Researcher: The target is papillomavirus protein E6: MELPLRFPKTIAEYARTLAIAFDAAVVRCKFCFNALNYLDLSNFDAKHLQLIWRDLRVFGVCGSCLKDSAKFEITHYYSHSELPVELHRQGKLVKLKVRCVLCYRILSYAEKLQLIAEQRLVHYVRNSWRALCKFCKQK

The starting minibinder is: QRMTVSEAIESGEASPDTIREFLQDLSNAEEDEEFDRRQQREVDRAAKGMSKAQVLAALRRNLQ

Backbone model:
């Protein structure tokens, strides 16, 4: 018996569903429609983003459009900032997904603790928390 | 030359509605359960009456 088809949510699942190598997957960016390169494919899944389906057509988001969108969001949808120690005291910081304000990468637990240690603000932007990740901070 | 999201807005190449839809898609792709249900419904509708083999063949067209 075949299970009902469940649409793949990640590029890895998509490649497995088609029985192809991960780097053979062709997924286009929803904004610019360019095919994601290998780094884009890998980073899309690593950033815990879901594939976007329109009928049986599949889309993701390339690294460039992610960065542009992150910049656009902080510019246009910034609400307020908070000290990370305050979110931590409320039991929120450890559980919250905090994305990088510049590259959309999810901050690790260690990175969140570093925000507390360095007293760096977290920003509430378009219904989610953002902060600089360790890689964008070192620019 | 590739155009950024901001450049597309400023040049008028992308309408405000197009940008809003893209940002909503991005927000939903961040593990929104309601989005997951809508996506499954859309795929089910598009695959209505198709066998699993036919669906897989259609999905392979994305590889082009």

Modeller: Every structure and binding effect discussed here is a computed prediction, not a measurement.

Researcher: What does R45Q do in the binder's third helix?

Modeller: It ranks about the same as the start. Neither arginine nor glutamine keeps a lasting contact with the target here, so the starting sequence remains the working design.

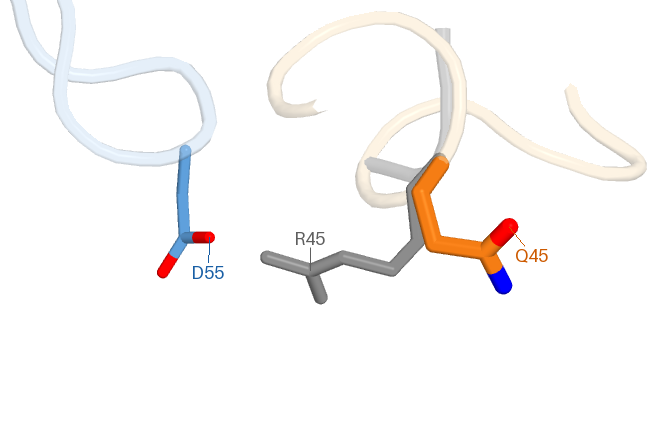
R45Q near target Asp55, with the old side chain gray, the new one orange and target residues blue. Only one of the repeated predictions is pictured each time, with dashes for its possible hydrogen bonds; the discussion ignores those that don't recur across predictions.

Researcher: And E42D, in the same helix?

Modeller: No change in binding is predicted, and Glu42 stays. It rests against target Arg54 and hydrogen-bonds to the backbone of Asp55, but also sits near that residue's negative charge. The shorter aspartate gives up both the contacts and the repulsion, which may cancel out.

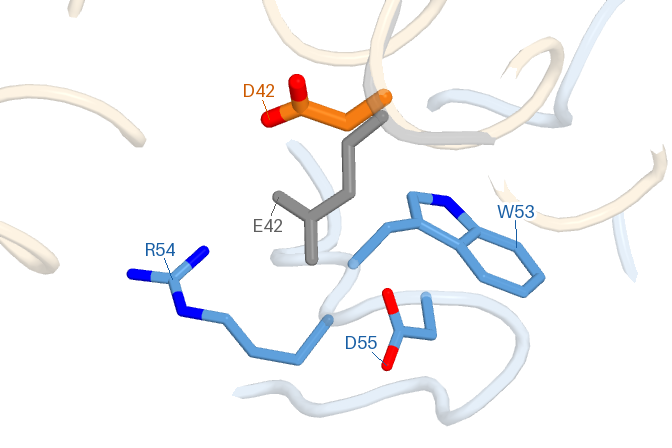
E42D with target Trp53, Arg54 and Asp55.

Researcher: How about R60K, in the fourth helix?

Modeller: The ranking holds level, so we keep Arg60. Both side chains are positive, and both only graze target Leu18.

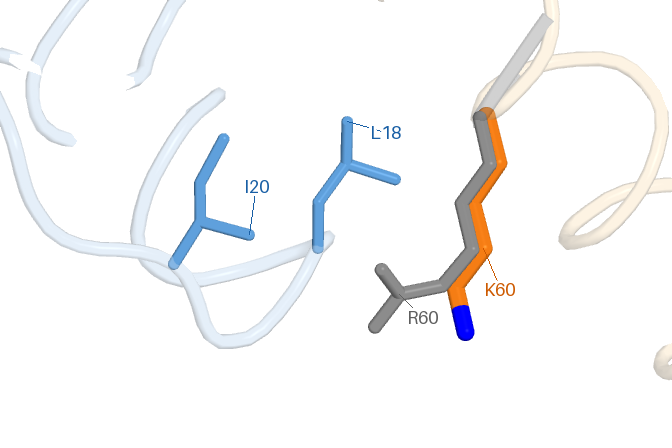
R60K with target Leu18 and Ile20.

Researcher: What happens with L63Q, near that helix's end?

Modeller: This swap is predicted to improve binding and enters the working design. Leucine lies against target Leu18, Ile20 and Val26. Glutamine still touches Leu18 and Val26, and adds hydrogen bonds to Tyr14 and the Val26 backbone. Its amide probably satisfies polar groups in this greasy patch that leucine cannot.

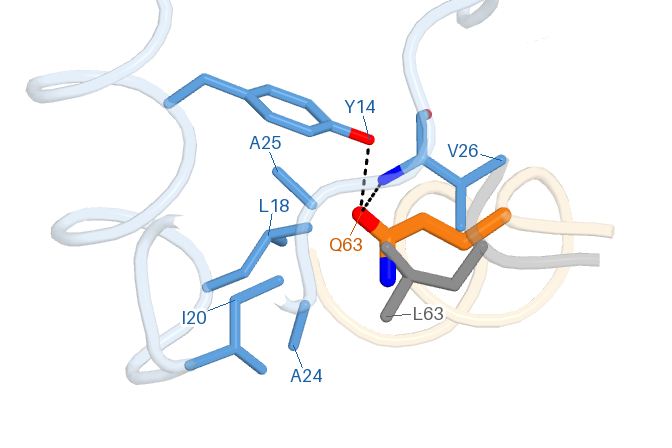
L63Q with target Tyr14, Leu18, Ile20 and Val26.

Researcher: Back in the third helix, what about Q40H?

Modeller: That mutant ranks worse and is dropped. Gln40 touches target Phe7 and hydrogen-bonds to its backbone, whereas histidine merely brushes it. The binder also shifts, and its Gln39 loses a hydrogen bond to target Arg54. The rigid ring may be unable to reach where the flexible amide does.

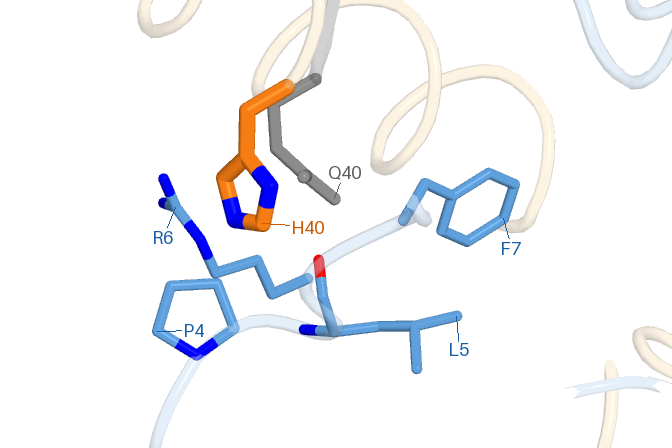
Q40H with target Pro4, Leu5, Arg6 and Phe7.

Researcher: How does E30L fare in the second helix?

Modeller: It is expected to enhance affinity, and we carry it forward. In the working design, Glu30 only skims target Gln50. Leucine settles against target Arg99 and Tyr104, while its backbone hydrogen-bonds to Lys97 and Arg99. A hydrophobic group plausibly suits the tyrosine ring and the arginine's carbon stem, though the whole binder repositions, so the gain may not be purely local.

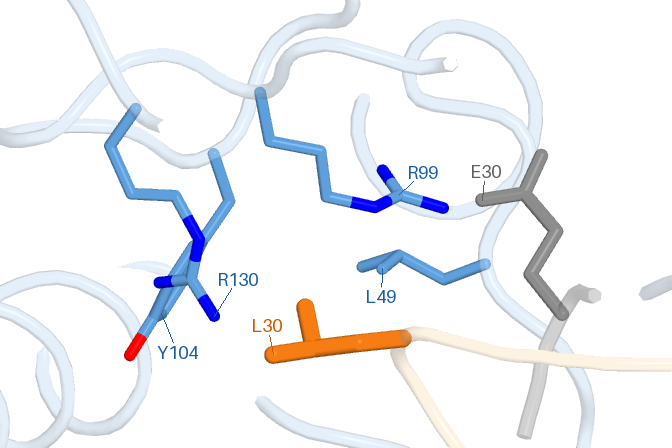
E30L with target Leu49, Arg99, Tyr104 and Arg130, the old binder overlaid on the new pose.

Researcher: And T4S, in the opening loop?

Modeller: Predicted binding is essentially unchanged, so Thr4 stays. Threonine hydrogen-bonds to the backbone of target Phe31 and touches Cys32 and Phe33. Serine makes only glancing contacts, but binder Ser6 now meets target Asp68, perhaps compensating.

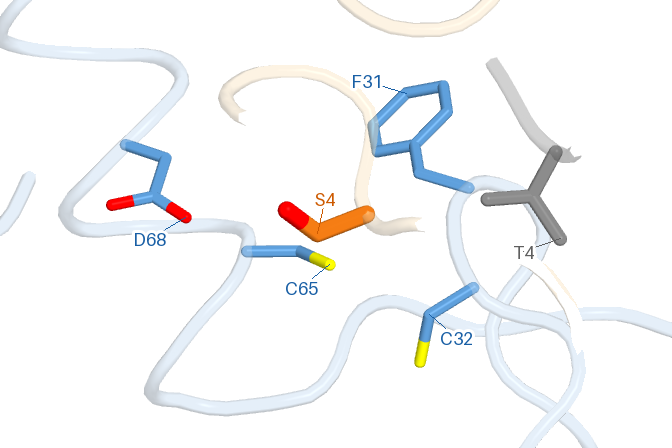
T4S with target Phe31, Cys32, Cys65 and Asp68, the old binder overlaid on the new pose.

Researcher: What comes of F22L, in the second helix?

Modeller: It ranks far worse, and Phe22 is retained. The ring nestles among target Phe31, Ser69 and Phe72. Leucine reaches Lys30 and Phe31 but loses the other two, and the binder moves. This site seems to need a large, flat side chain to bridge the two target rings.

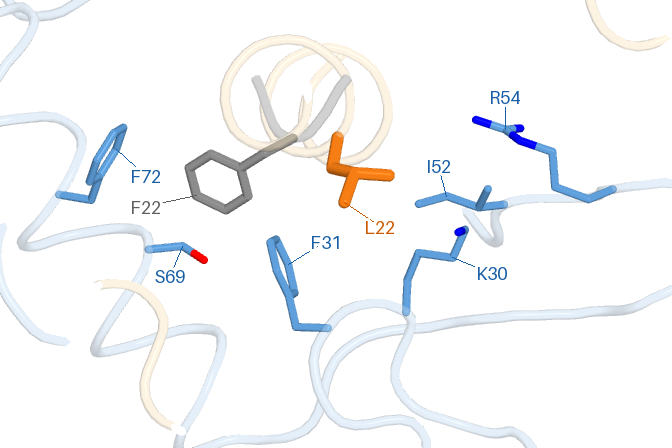
F22L with target Lys30, Phe31, Ser69 and Phe72.

Researcher: What about L30V?

Modeller: It ranks on a par with the working design, which keeps leucine. Valine preserves the backbone hydrogen bonds and the contact with target Tyr104, trading packing against Arg99 for Leu49. Either hydrophobic side chain apparently serves.

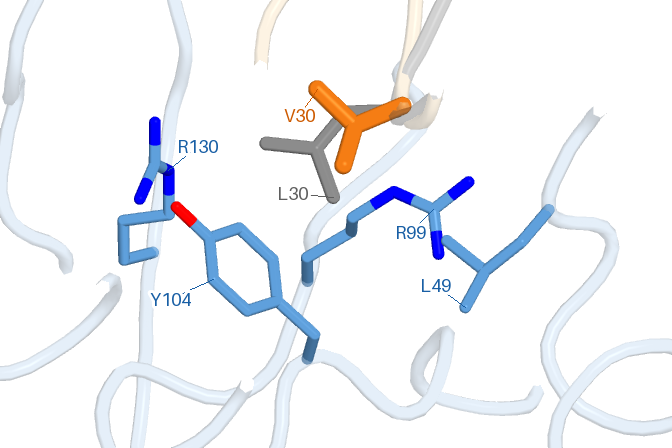
L30V with target Leu49, Arg99, Tyr104 and Arg130.

Researcher: And S27N, a turn earlier?

Modeller: Expected affinity hardly moves, so Ser27 remains. Both small polar residues hydrogen-bond to target Arg126.

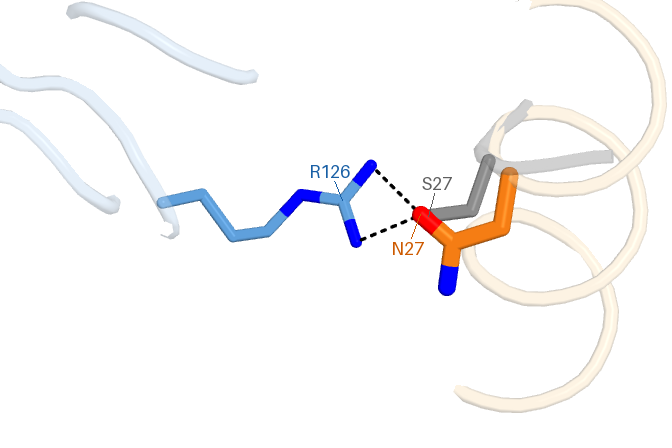
S27N with target Arg126.

Researcher: What does A57E do in the fourth helix?

Modeller: It is predicted to boost binding and joins the working design. Neither residue has a persistent target contact. Elsewhere, binder Asn62 gains a hydrogen bond to the backbone of target Val58 and the binder's first few residues exchange partners, but the contacts give no clear explanation.

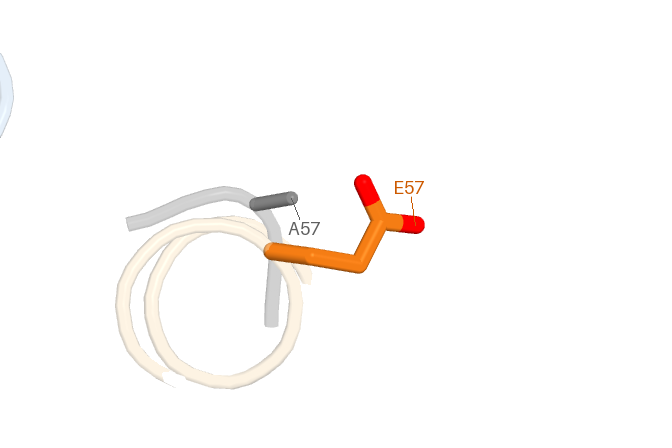
A57E, with no target residue close enough to draw.

Researcher: How about D36N, in the third helix?

Modeller: This mutant ranks better, so we adopt it. Aspartate forms a salt bridge with target Lys9, while asparagine hydrogen-bonds to target Gln50 instead. The neutral amide can both donate and accept hydrogen bonds, which may suit this spot more than a charge does.

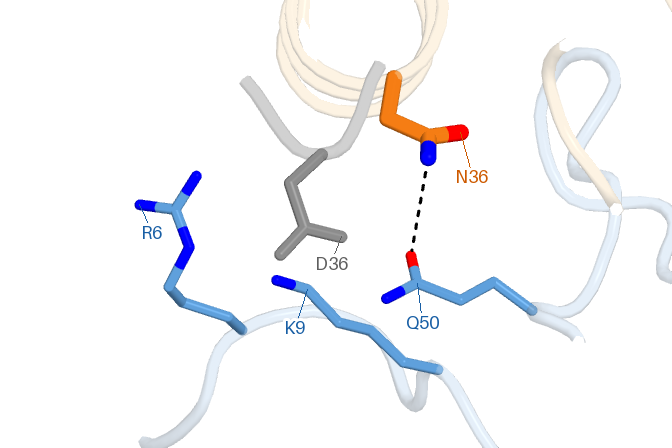
D36N with target Arg6, Lys9 and Gln50.

Researcher: And Q64G, at the binder's C-terminus?

Modeller: It is expected to reduce affinity, so Gln64 stays. Glutamine only brushes target Arg28, and glycine actually gains a backbone hydrogen bond to it. However, binder Asn62 loses its bond to the backbone of target Val58. Glycine's flexibility may loosen the end of the helix.

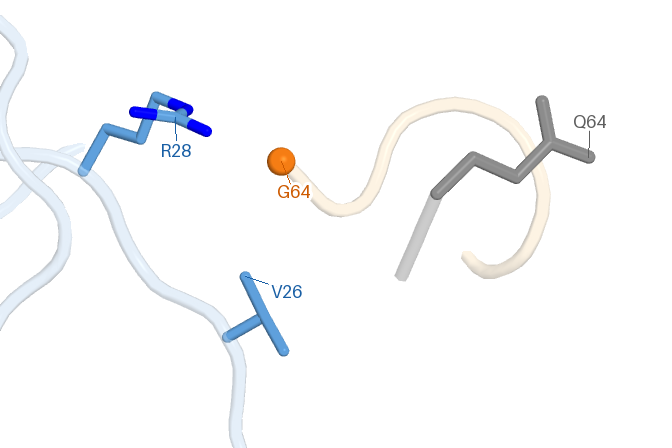
Q64G with target Val26 and Arg28, the old binder overlaid on the new pose.

Researcher: What happens with E31K, in the loop after the second helix?

Modeller: The swap is predicted to impair binding and is set aside. Glu31 hydrogen-bonds to target Gln50 and forms a salt bridge with Lys97. Lysine still touches Gln50 and bonds to the backbone of target His48, but the bridge is gone. A positive charge probably sits poorly near target Lys97 and Arg99.

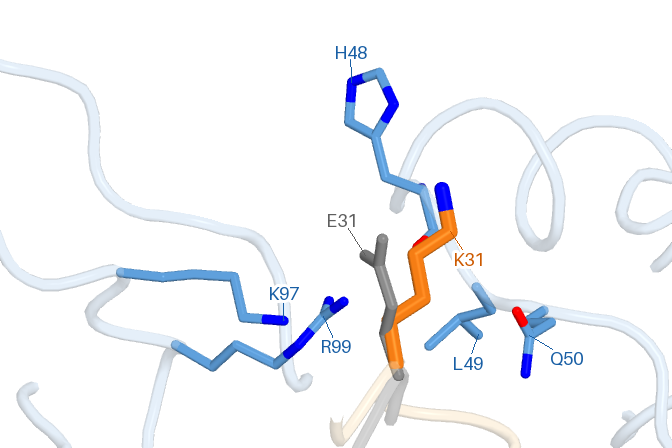
E31K with target His48, Gln50, Lys97 and Arg99.

Researcher: How does S6V fare in the first helix?

Modeller: It ranks better and becomes part of the working design. Serine touches target Asp68 and hydrogen-bonds to its backbone. Valine keeps only the packing, while binder Thr4 gains contact with target Cys32. The extra nonpolar surface may outweigh the lost bond.

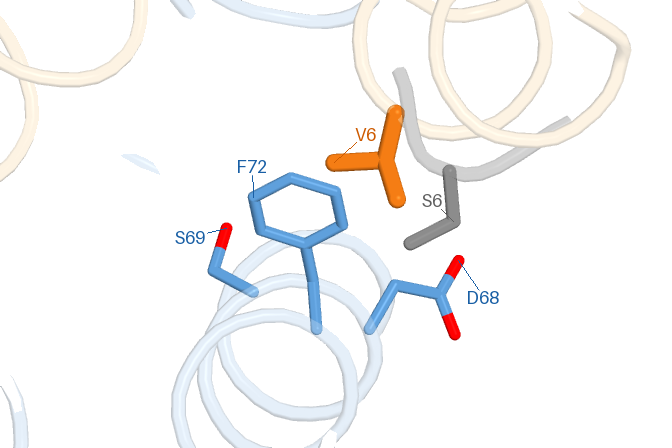
S6V with target Asp68, Ser69 and Phe72.

Researcher: And E21D, in the second helix?

Modeller: No real difference in binding is predicted, and we keep Glu21. The shorter aspartate loses the salt bridge with target Lys30, which suggests that this pairing contributes little.

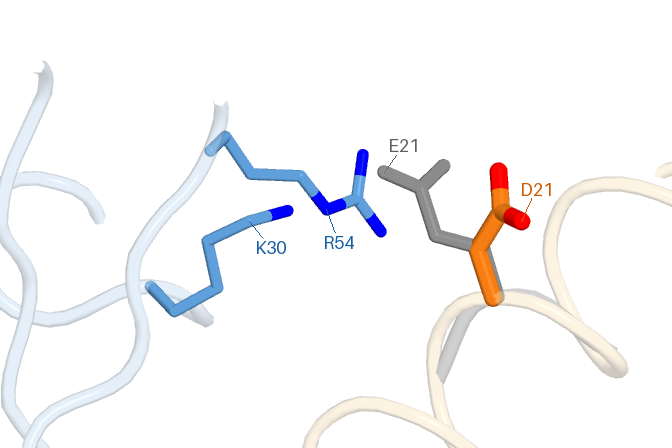
E21D with target Lys30 and Arg54.

Researcher: What about A47E, in the third helix?

Modeller: It is predicted to diminish binding sharply and is rejected. Alanine just grazes target Leu56. Glutamate gains a salt bridge with target Arg6 and a hydrogen bond to the Phe7 backbone. Yet binder Gln39 loses its bond to the backbone of target Leu51, and binder Glu31 its bridge to target Arg99. Accommodating the larger, charged group may disturb more valuable contacts.

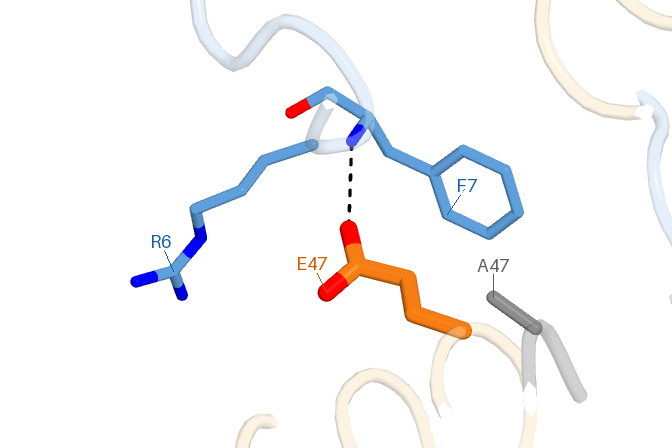
A47E with target Arg6 and Phe7, the old binder overlaid on the new pose.

Researcher: Which design comes out best overall?

Modeller: The one carrying S6V+E30L+D36N+A57E+L63Q, which ranks far better than the start and has a confidently predicted interface: QRMTVVEAIESGEASPDTIREFLQDLSNALEDEEFNRRQQREVDRAAKGMSKAQVLEALRRNQQ

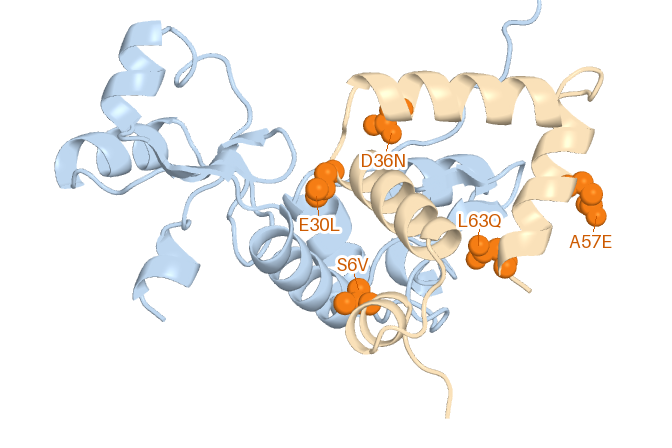
The final complex, with the target pale blue, the binder pale orange and side chains that differ from the start as orange spheres.

Researcher: So what does this target want from a binder?

Modeller: The predictions favor an aromatic ring at binder position 22, between target Phe31 and Phe72, and leucine or valine at 30, against target Tyr104. They favor amides at 63 and 36, bonding to target Tyr14 and Gln50 respectively, and an acid at 31, facing target Lys97 and Arg99. Valine is preferred to serine at 6 and, for unclear reasons, glutamate to alanine at 57.

Binder Asp25 pairs with target Lys30 and Arg54, Gln39 bonds to the target strand around Trp53, and Val43 and Leu59 cover that tryptophan, though no swap tests these positions.

The predictions disfavor leucine at 22, lysine at 31, histidine at 40, glutamate at 47 and glycine at 64. A new hydrogen bond or salt bridge is best judged alongside what the rest of the interface gives up for it.